A binder for this acyl-CoA thioesterase from Alcanivoracaceae faces a chemically mixed surface. A short helix and the edge of a strand present charged groups, exposed backbone and nonpolar side chains close together, and a proline-rich tail lies nearby. The problem is to cover the nonpolar parts while leaving the polar ones access to a partner or to water. Every structure and binding outcome described here is computed rather than measured.

The target sequence is: MLTHTINPRFCDTDALGHINNTVMPVWFLEAREPILRLFNPDMDLQRGGIALVRTEIDYLGETRFGSPVTITTTVRRLGNSSFVLCHRLSQDGRDTARSLATLVNFDPVQRRAVPIPDTVRTALMKHYENGVTGGHSGHEEPPPDMPQT

The starting design, a 92-residue minibinder, is: SLDDQVWSVVENSKDKKELFRGLARFAKRNGLTVQKEPDSILIRDGDEVIGQFQFDSKNRLQKFVFQSDGYIVSASVNLSGKIVNKKRVKAQ

This is the structural model for those sequences.
């Protein structure tokens, strides 16, 4: 399980002092970076190779300015070329948002999905969510391989 | 070794049901657990996933990886059910 901490910025607040819901996707992207580095350690943008093909966000409560937020990242599913990450946002010990992100290992030169390398696969396996997570563990369909564009 | 036991289970299993039962017995003997998913079987050491066996839409084994003792063992399975592309590499 990966953990990332963010101090909310005042500029991210709405008029009611709550963090704007448009901010969370950016925070989840920040939390995802260590996973992206498994495929591209140098973050060489010309190499490319991971496509975000679906994101789902549940807003579970209000997030406020003035306290740090924590994002945990786990691997929900691990397919041949695709995988699903679960990001959980919490503040003051209370979950405020949760995201499922579906990503595909993608060769940008050949413009097709490619298998996750074995070394990256075993690294992702270390962050697999445990078998006692609520409702969705072991019951979701595997993510489809991304079709070539 | 654990790797040799995994190879033996895979080679002696004709379908997903036999593979799951063989892996379950292997896991129990070694203090490990198995978790069944729609298109894979996972091997866990406590909360850590240390093996994944991937299946196609017809429940045929396509490939697997298993990590033990600082090594990653992996292989593919061809359409005839034969294990091909066996690898053993040091983890890291």
């Amino acid at each position: 399980m990966l953990t990332h901490t963010i101090n909310p910025r005042f500029c991210d607040t709405d008029a009611l002092g709550h963090i704007n819901n448009t901010v969370m996707p950016v925070w989840f992207l920040e939390a995802r970076e260590p996973i992206l580095r498994l495929f591209n350690p140098d973050m060489d943008l010309q190499r490319g190779g991971i496509a975000l093909v679906r994101t789902e966000i549940d807003y579970l409560g209000e997030t406020r300015f003035g306290s740090p937020v924590t994002i945990t990242t786990t691997v929900r599913r691990l397919g041949n070329s695709s995988f699903v990450l679960c990001h959980r946002l919490s503040q003051d010990g209370r979950d405020t948002a949760r995201s499922l992100a579906t990503l595909v290992n993608f060769d940008p030169v050949q413009r097709r999905a490619v298998p996750i390398p074995d070394t990256v696969r075993t690294a992702l396996m270390k962050h697999y969510e445990n078998g006692v997570t609520g409702g969705h563990s072991g019951h979701e369909e595997p993510p489809p391989d991304m079709p070539q564009t | 070794s654990l790797d040799d036991q995994v190879w033996s289970v895979v080679e002696n299993s004709k379908d997903k049901k036999e593979l799951f039962r063989g892996l379950a017995r292997f896991a129990k003997r070694n203090g490990l657990t198995v978790q069944k998913e729609p298109d894979s079987i996972l091997i866990r050491d406590g909360d850590e996933v240390i093996g994944q066996f991937q299946f196609d839409s017809k429940n045929r084994l396509q490939k697997f990886v298993f990590q033990s003792d600082g090594y990653i063992v992996s292989a593919s399975v061809n359409l005839s059910g034969k294990i091909v592309n066996k690898k053993r590499v040091k983890a890291q």

Each candidate carries one or more replacements in the binder and is compared with the incumbent, the best design so far.

Does D47E + Q54N + S74R raise, lower or preserve binding to the target? It is predicted to lower it sharply, and the starting design stays. In that design, binder Asp47 rests against target Asn130 from a loop, while on the binder's strands Gln54 grazes target Gly79, Asn80 and Arg121 and Ser74 hydrogen-bonds to target Asp118. The candidate cannot be placed reliably, so its contacts are unknown. Arginine may be too long for the space serine occupies, but no single replacement can be blamed.

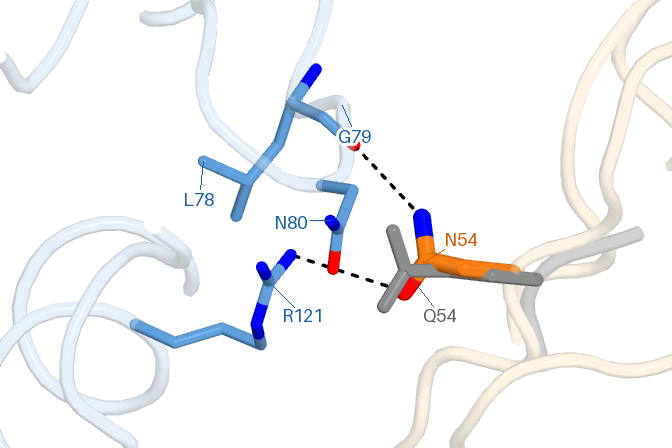
Q54N is shown near target Leu78, Gly79, Asn80 and Arg121, with the old side chain gray, the new one orange and target residues blue. These views use one predicted model apiece and draw its polar contacts as dashes; the text goes by what most predictions agree on, which may be fewer bonds.

Would you expect V65T to help this binder engage the target? No, it should hinder engagement severely, and it is dropped. Binder Val65, on the fourth strand, lies against Asp118, Arg121, Thr122 and Met125 of the target helix. With threonine the binder docks differently and this position has no consistent partner. The two side chains have nearly the same shape, so the likely cause is the exchange of a methyl for a hydroxyl, which is costly to bury without a hydrogen bond.

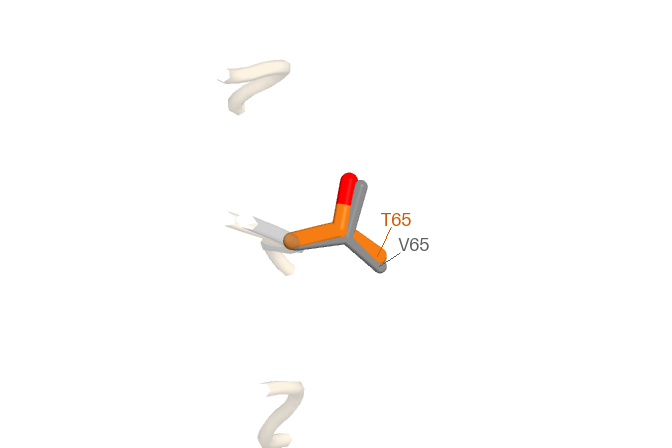
V65T is shown with the old binder overlaid on the new pose and no target residue near enough to draw.

Could P38E boost the binder's affinity for the target? Yes, it is predicted to, and this candidate becomes the incumbent. Binder Pro38 sits in a loop against target Pro142, whereas the glutamate only brushes target Arg77. A negative charge near that arginine may be favorable, or the loop may benefit from more freedom, but so light a contact does not really explain the gain.

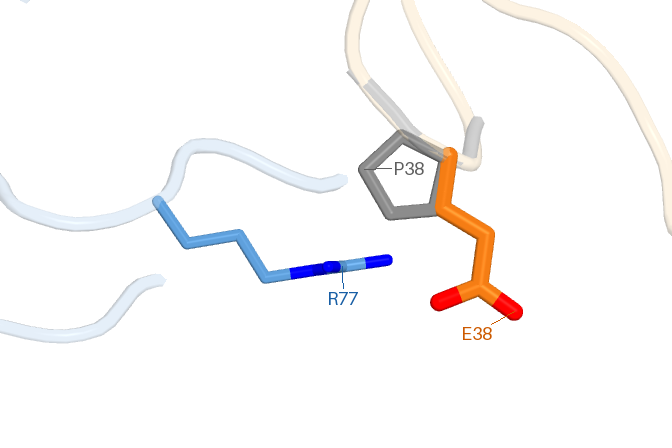
P38E is shown beside target Arg77, with the old binder overlaid on the new pose.

Is it fair to say that the Q52N variant outperforms the incumbent? No, its predicted binding falls far short, and Gln52 stays. From the binder's third strand, this glutamine lies against target Leu78 and hydrogen-bonds to both the Leu78 backbone and target Arg121. With asparagine, no trustworthy complex emerges. The amide is the same but the chain is one carbon shorter, which suggests that bridging the target's strand and helix takes glutamine's full reach.

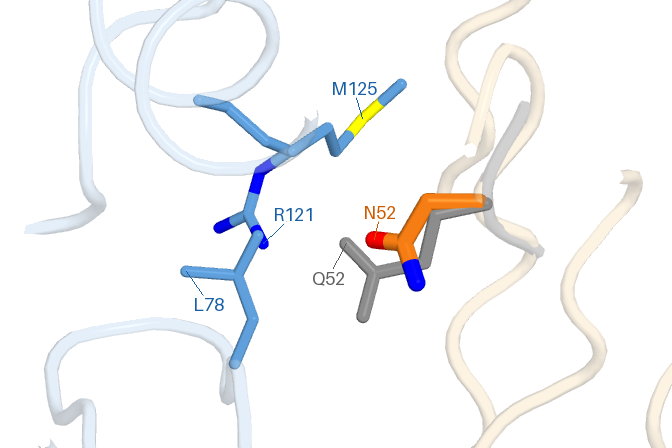
Q52N is shown near target Leu78, Arg121 and Met125, with the variant overlaid on the earlier pose.

What is the predicted effect of Q54L on binding? Positive, and the replacement is carried forward with Glu38. In the incumbent, binder Gln54 hydrogen-bonds to the backbone of target Gly79. Leucine gives up that bond and settles against Gly79 and Asn80. Glycine leaves the backbone of this target loop accessible, and covering it with a medium-sized nonpolar group is apparently worth more than a hydrogen bond that competes with water.

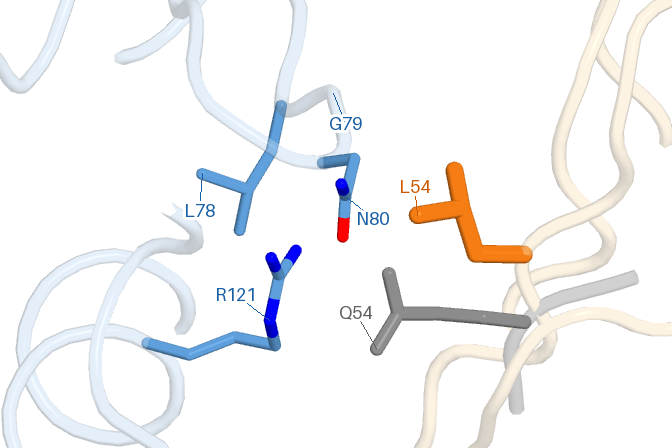
Q54L is shown beside target Leu78, Gly79, Asn80 and Arg121.

Does A27I + E38P + D39Y strengthen, weaken or preserve binding? It is predicted to strengthen it, and all three replacements enter the incumbent. On the binder's second helix, Ala27 has no regular partner, while isoleucine just reaches target Met146. Restored Pro38 lightly touches target Arg77, Glu141 and Pro143. Its loop neighbor Asp39 surrenders a salt bridge with Arg77, and the tyrosine lies against target Glu141 instead.

The pose also shifts, bringing binder Phe20 against target Met146 and Pro147, and binder Ala24 against Pro147. Binder Lys63 no longer sits close to the like charge of target Arg121, although binder Arg44 loses its packing with target Asn130 and binder Val65 with target Asp118. Better coverage of the target's tail plausibly explains the gain, but the credit belongs to the set.

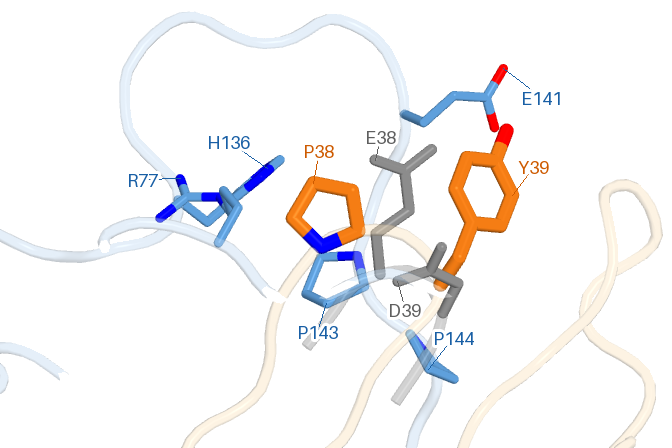
E38P + D39Y is shown near target Arg77, His136, Glu141, Pro143 and Pro144, with the old binder overlaid on the new pose.

Should Q67Y help the binder engage the target? No, modelled engagement seems unaffected, so Gln67 remains. On the binder's fourth strand, the glutamine both touches and hydrogen-bonds to target Thr122. Tyrosine keeps the touch without the bond, and binder Glu37 loses its packing against target Tyr128. Either the ring makes up for these losses or they matter little.

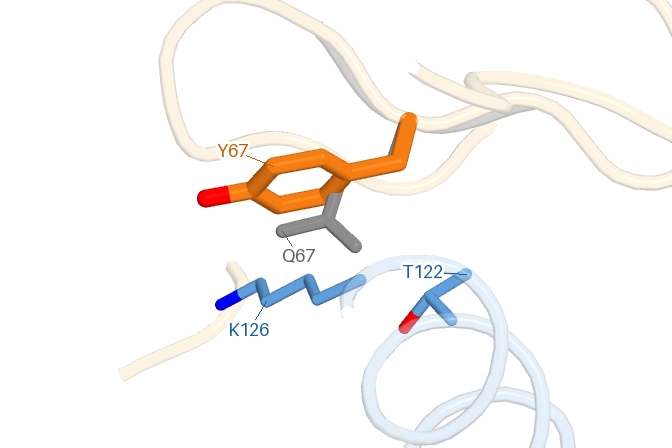
Q67Y is shown beside target Thr122 and Lys126.

Could F20I boost affinity for the target? No, predicted binding stays about level, and the incumbent keeps Phe20. From the binder's second helix, that ring covers target Met146 and Pro147, while isoleucine meets Asp145 and Met146 in a shifted pose. Binder Lys16 takes over the salt bridge to Asp145 from binder Lys36, and binder Leu54 reaches target Arg121. Lys36 also leaves target Pro143, and binder Val34 leaves Met146. These trades seem to cancel, suggesting that the tail can be held in more than one way.

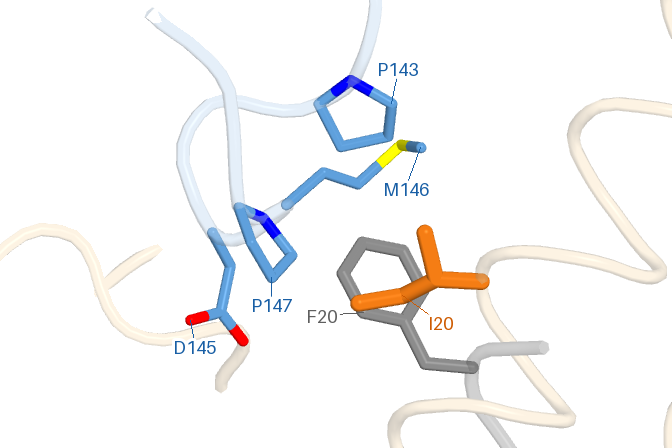
F20I is shown beside target Pro143, Asp145, Met146 and Pro147.

Can the L54W variant be said to outperform the incumbent? No, it is predicted to underperform, and Leu54 is retained. Binder Leu54 covers target Gly79 and Asn80, whereas tryptophan hydrogen-bonds to Asn80 and leans on both Asn80 and target Arg121. Locally that looks attractive, but binder Phe20 and Ala24 lose their hold on the target's tail. The bulky ring may disturb the wider fit at a cost that its new bond cannot repay.

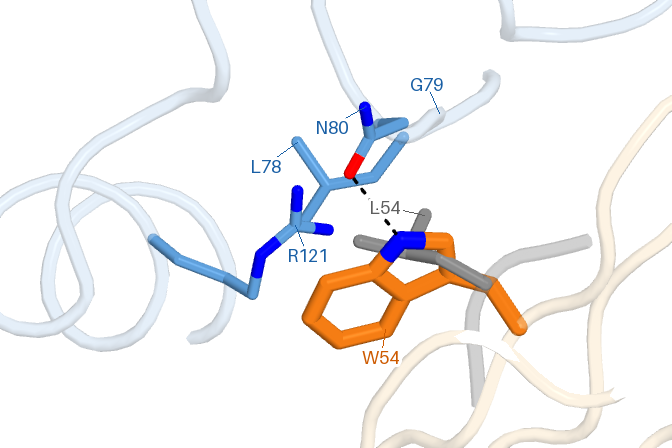
L54W is shown beside target Leu78, Gly79, Asn80 and Arg121.

What is the expected effect of D47E on binding? Neutral, so the incumbent is unchanged. Either acid in this binder loop rests against target Asn130, and the extra carbon is presumably easy to accommodate at the rim of the interface. This also suggests that the first candidate's steep decline comes from Q54N, S74R or the combination, although that candidate has a different parent.

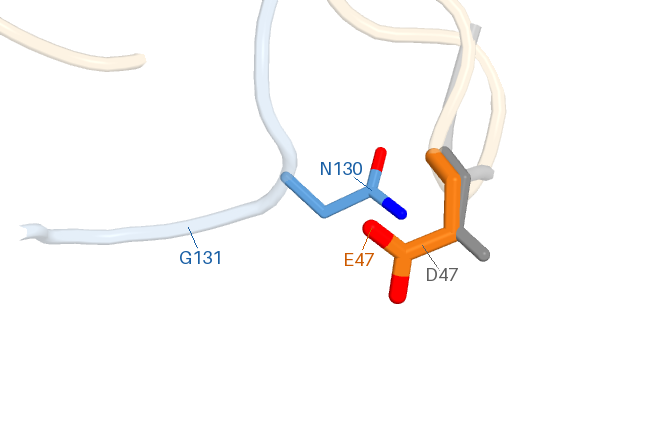
D47E is shown beside target Asn130 and Gly131.

Does L42D raise, lower or preserve binding? It lowers predicted binding greatly and is discarded. Binder Leu42, on the second strand, lies against target Tyr128. Aspartate hydrogen-bonds to that tyrosine instead, and binder Leu54 gains contact with target Arg121, but binder Phe20 and Val34 lose target Met146 and binder Ala24 loses target Pro147. One hydrogen bond is probably poor compensation for removing nonpolar cover from an aromatic ring and putting a charge there.

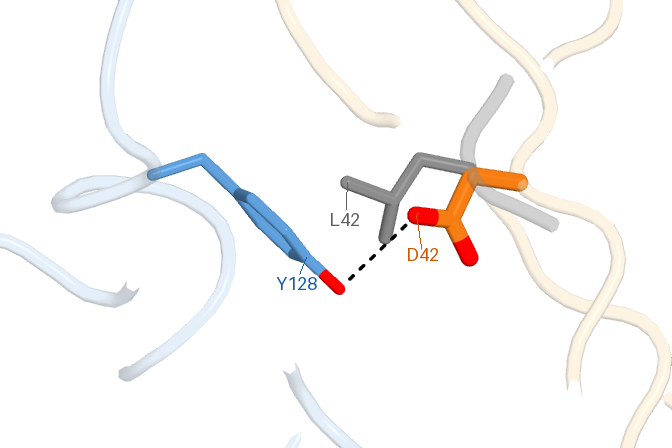
L42D is shown beside target Tyr128.

Would you expect E37D + I41V + L54G to help engagement? No, it should hinder it, and none of the three is kept. Each shortens a side chain on a binder strand. Asp37 preserves Glu37's salt bridge to target Arg77 and hydrogen bond to target Tyr128, but no longer packs against the tyrosine. Val41 keeps Ile41's contact with target Met146 but misses Pro144, and Gly54 gives up target Gly79 and Asn80.

As the pose shifts, binder Pro38 settles against Arg77, while binder Phe20, Val34 and Lys36 each lose a link to the tail. Reduced packing is a reasonable explanation, though the cost cannot be divided among the replacements.

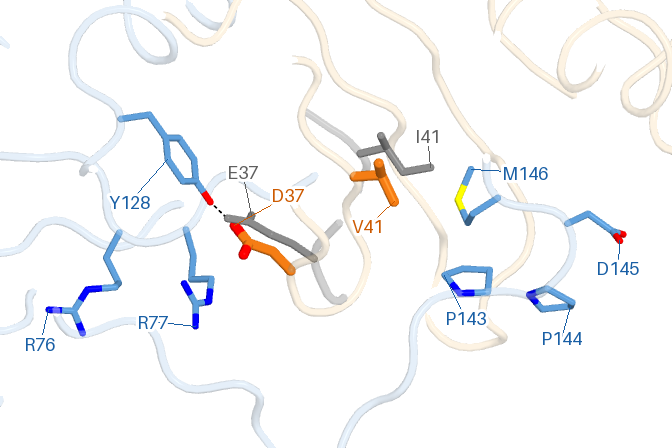
E37D + I41V is shown near target Arg76, Arg77, Tyr128 and the stretch from Pro143 to Met146.

Might A24N + R44D + V49L boost affinity? No, a large reduction is predicted, and the incumbent stands. On the binder's helix, Asn24 loses Ala24's contact with target Pro147. On its strands, Asp44 merely skims target Asn130 where Arg44 hydrogen-bonds to the backbone of target Glu129, and Leu49 meets target Met125 and Tyr128 as Val49 does.

The pose shifts, and binder Glu48 reaches target Lys126. However, binder Phe20 and Val34 part from the tail, and binder Lys63 comes close to the like-charged target Arg121. Losing a hydrogen-bond donor and putting a polar group by the tail may both hurt, but neither is tested alone.

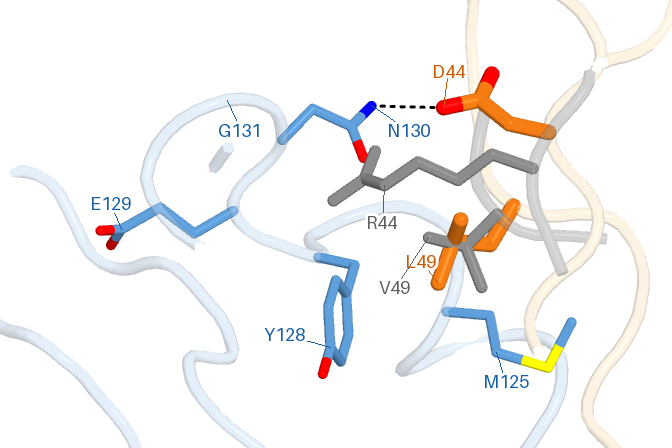
V49L + R44D is shown near target Met125, Tyr128, Glu129, Asn130 and Gly131.

Is it accurate to say that the V65I variant outperforms the incumbent? No, predicted performance is on par, and Val65 stays. In the incumbent this binder valine contacts target Arg121. Isoleucine adds target Asp118 and Thr122, while binder Ile72 loses Asp118, so the packing is partly just redistributed. Set beside V65T, this suggests that nonpolar character matters more here than an extra carbon.

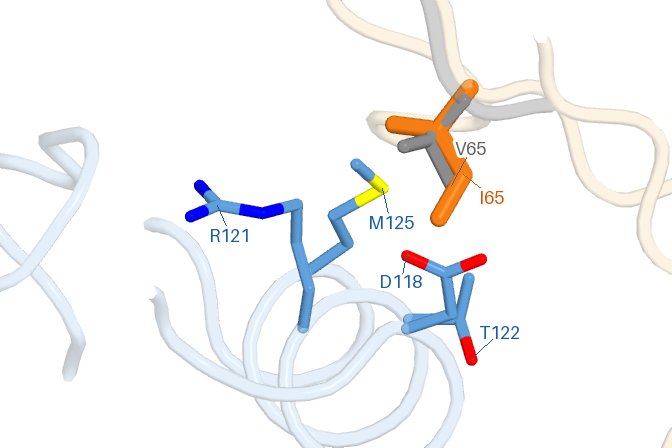
V65I is shown beside target Asp118, Arg121, Thr122 and Met125.

What is the predicted effect of E37Y + Q52Y + S74H? Negative, and strongly so, which leaves the incumbent in place. Three polar anchors on the binder's strands become rings: Glu37, which pairs with target Arg77 and Tyr128; Gln52, which bridges target Leu78 and Arg121; and Ser74, which bonds to target Asp118. No dependable docking results. Crowding and lost polar bonds are plausible causes, but their shares are unknown.

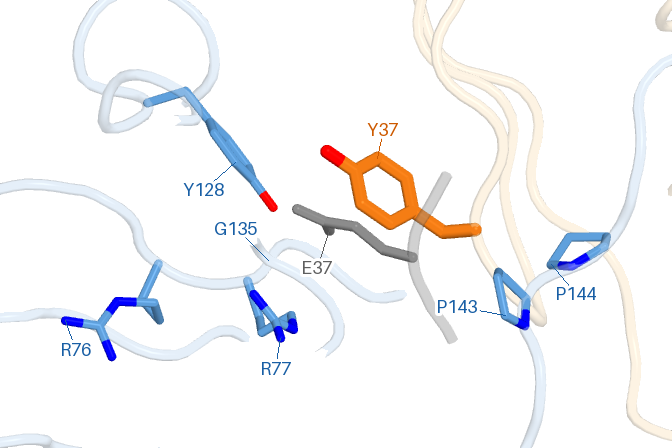
E37Y is shown near target Arg76, Arg77, Tyr128, Gly135, Pro143 and Pro144, with the variant overlaid on the earlier pose.

The best design overall carries A27I + D39Y + Q54L, with proline back at position 38. It is predicted to bind far better than the start, through a confidently modelled interface.

Its sequence is: SLDDQVWSVVENSKDKKELFRGLARFIKRNGLTVQKEPYSILIRDGDEVIGQFLFDSKNRLQKFVFQSDGYIVSASVNLSGKIVNKKRVKAQ

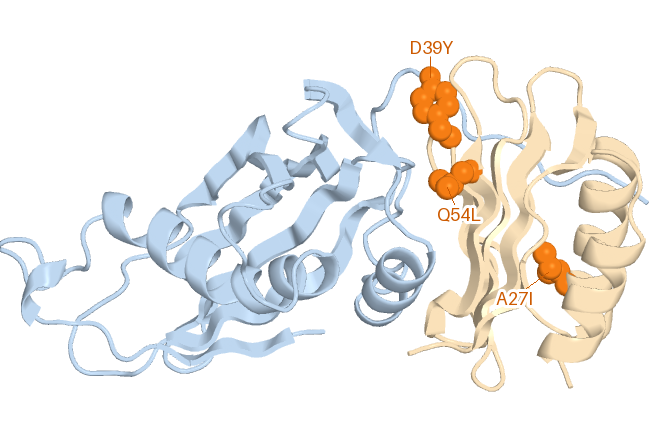
The final complex is shown with the target pale blue, the binder pale orange and the side chains that differ from the start as orange spheres.

The predictions favor a binder that holds the target's helix, strand edge and tail together. The clearest preferences are for binder Gln52 bridging target Leu78 and Arg121, nonpolar Leu42 against target Tyr128, valine or isoleucine at binder position 65 against the helix, and medium-sized Leu54 over target Gly79 and Asn80. The favored pose also covers the tail from Pro144 to Pro147 with nonpolar binder residues, including Phe20, Ala24, Val34 and Ile41, and places binder Tyr39 against target Glu141.

The binder's polar anchors Glu37, Arg44 and Ser74, facing target Arg77, the Glu129 backbone and Asp118 respectively, seem worth keeping, though they are altered only in combinations. Binder positions 20, 47 and 67 tolerate the alternatives tried. The predictions argue against putting a polar group at binder position 42 or 65, shortening Gln52, enlarging Leu54 to tryptophan, or accepting a new hydrogen bond at the expense of broader packing.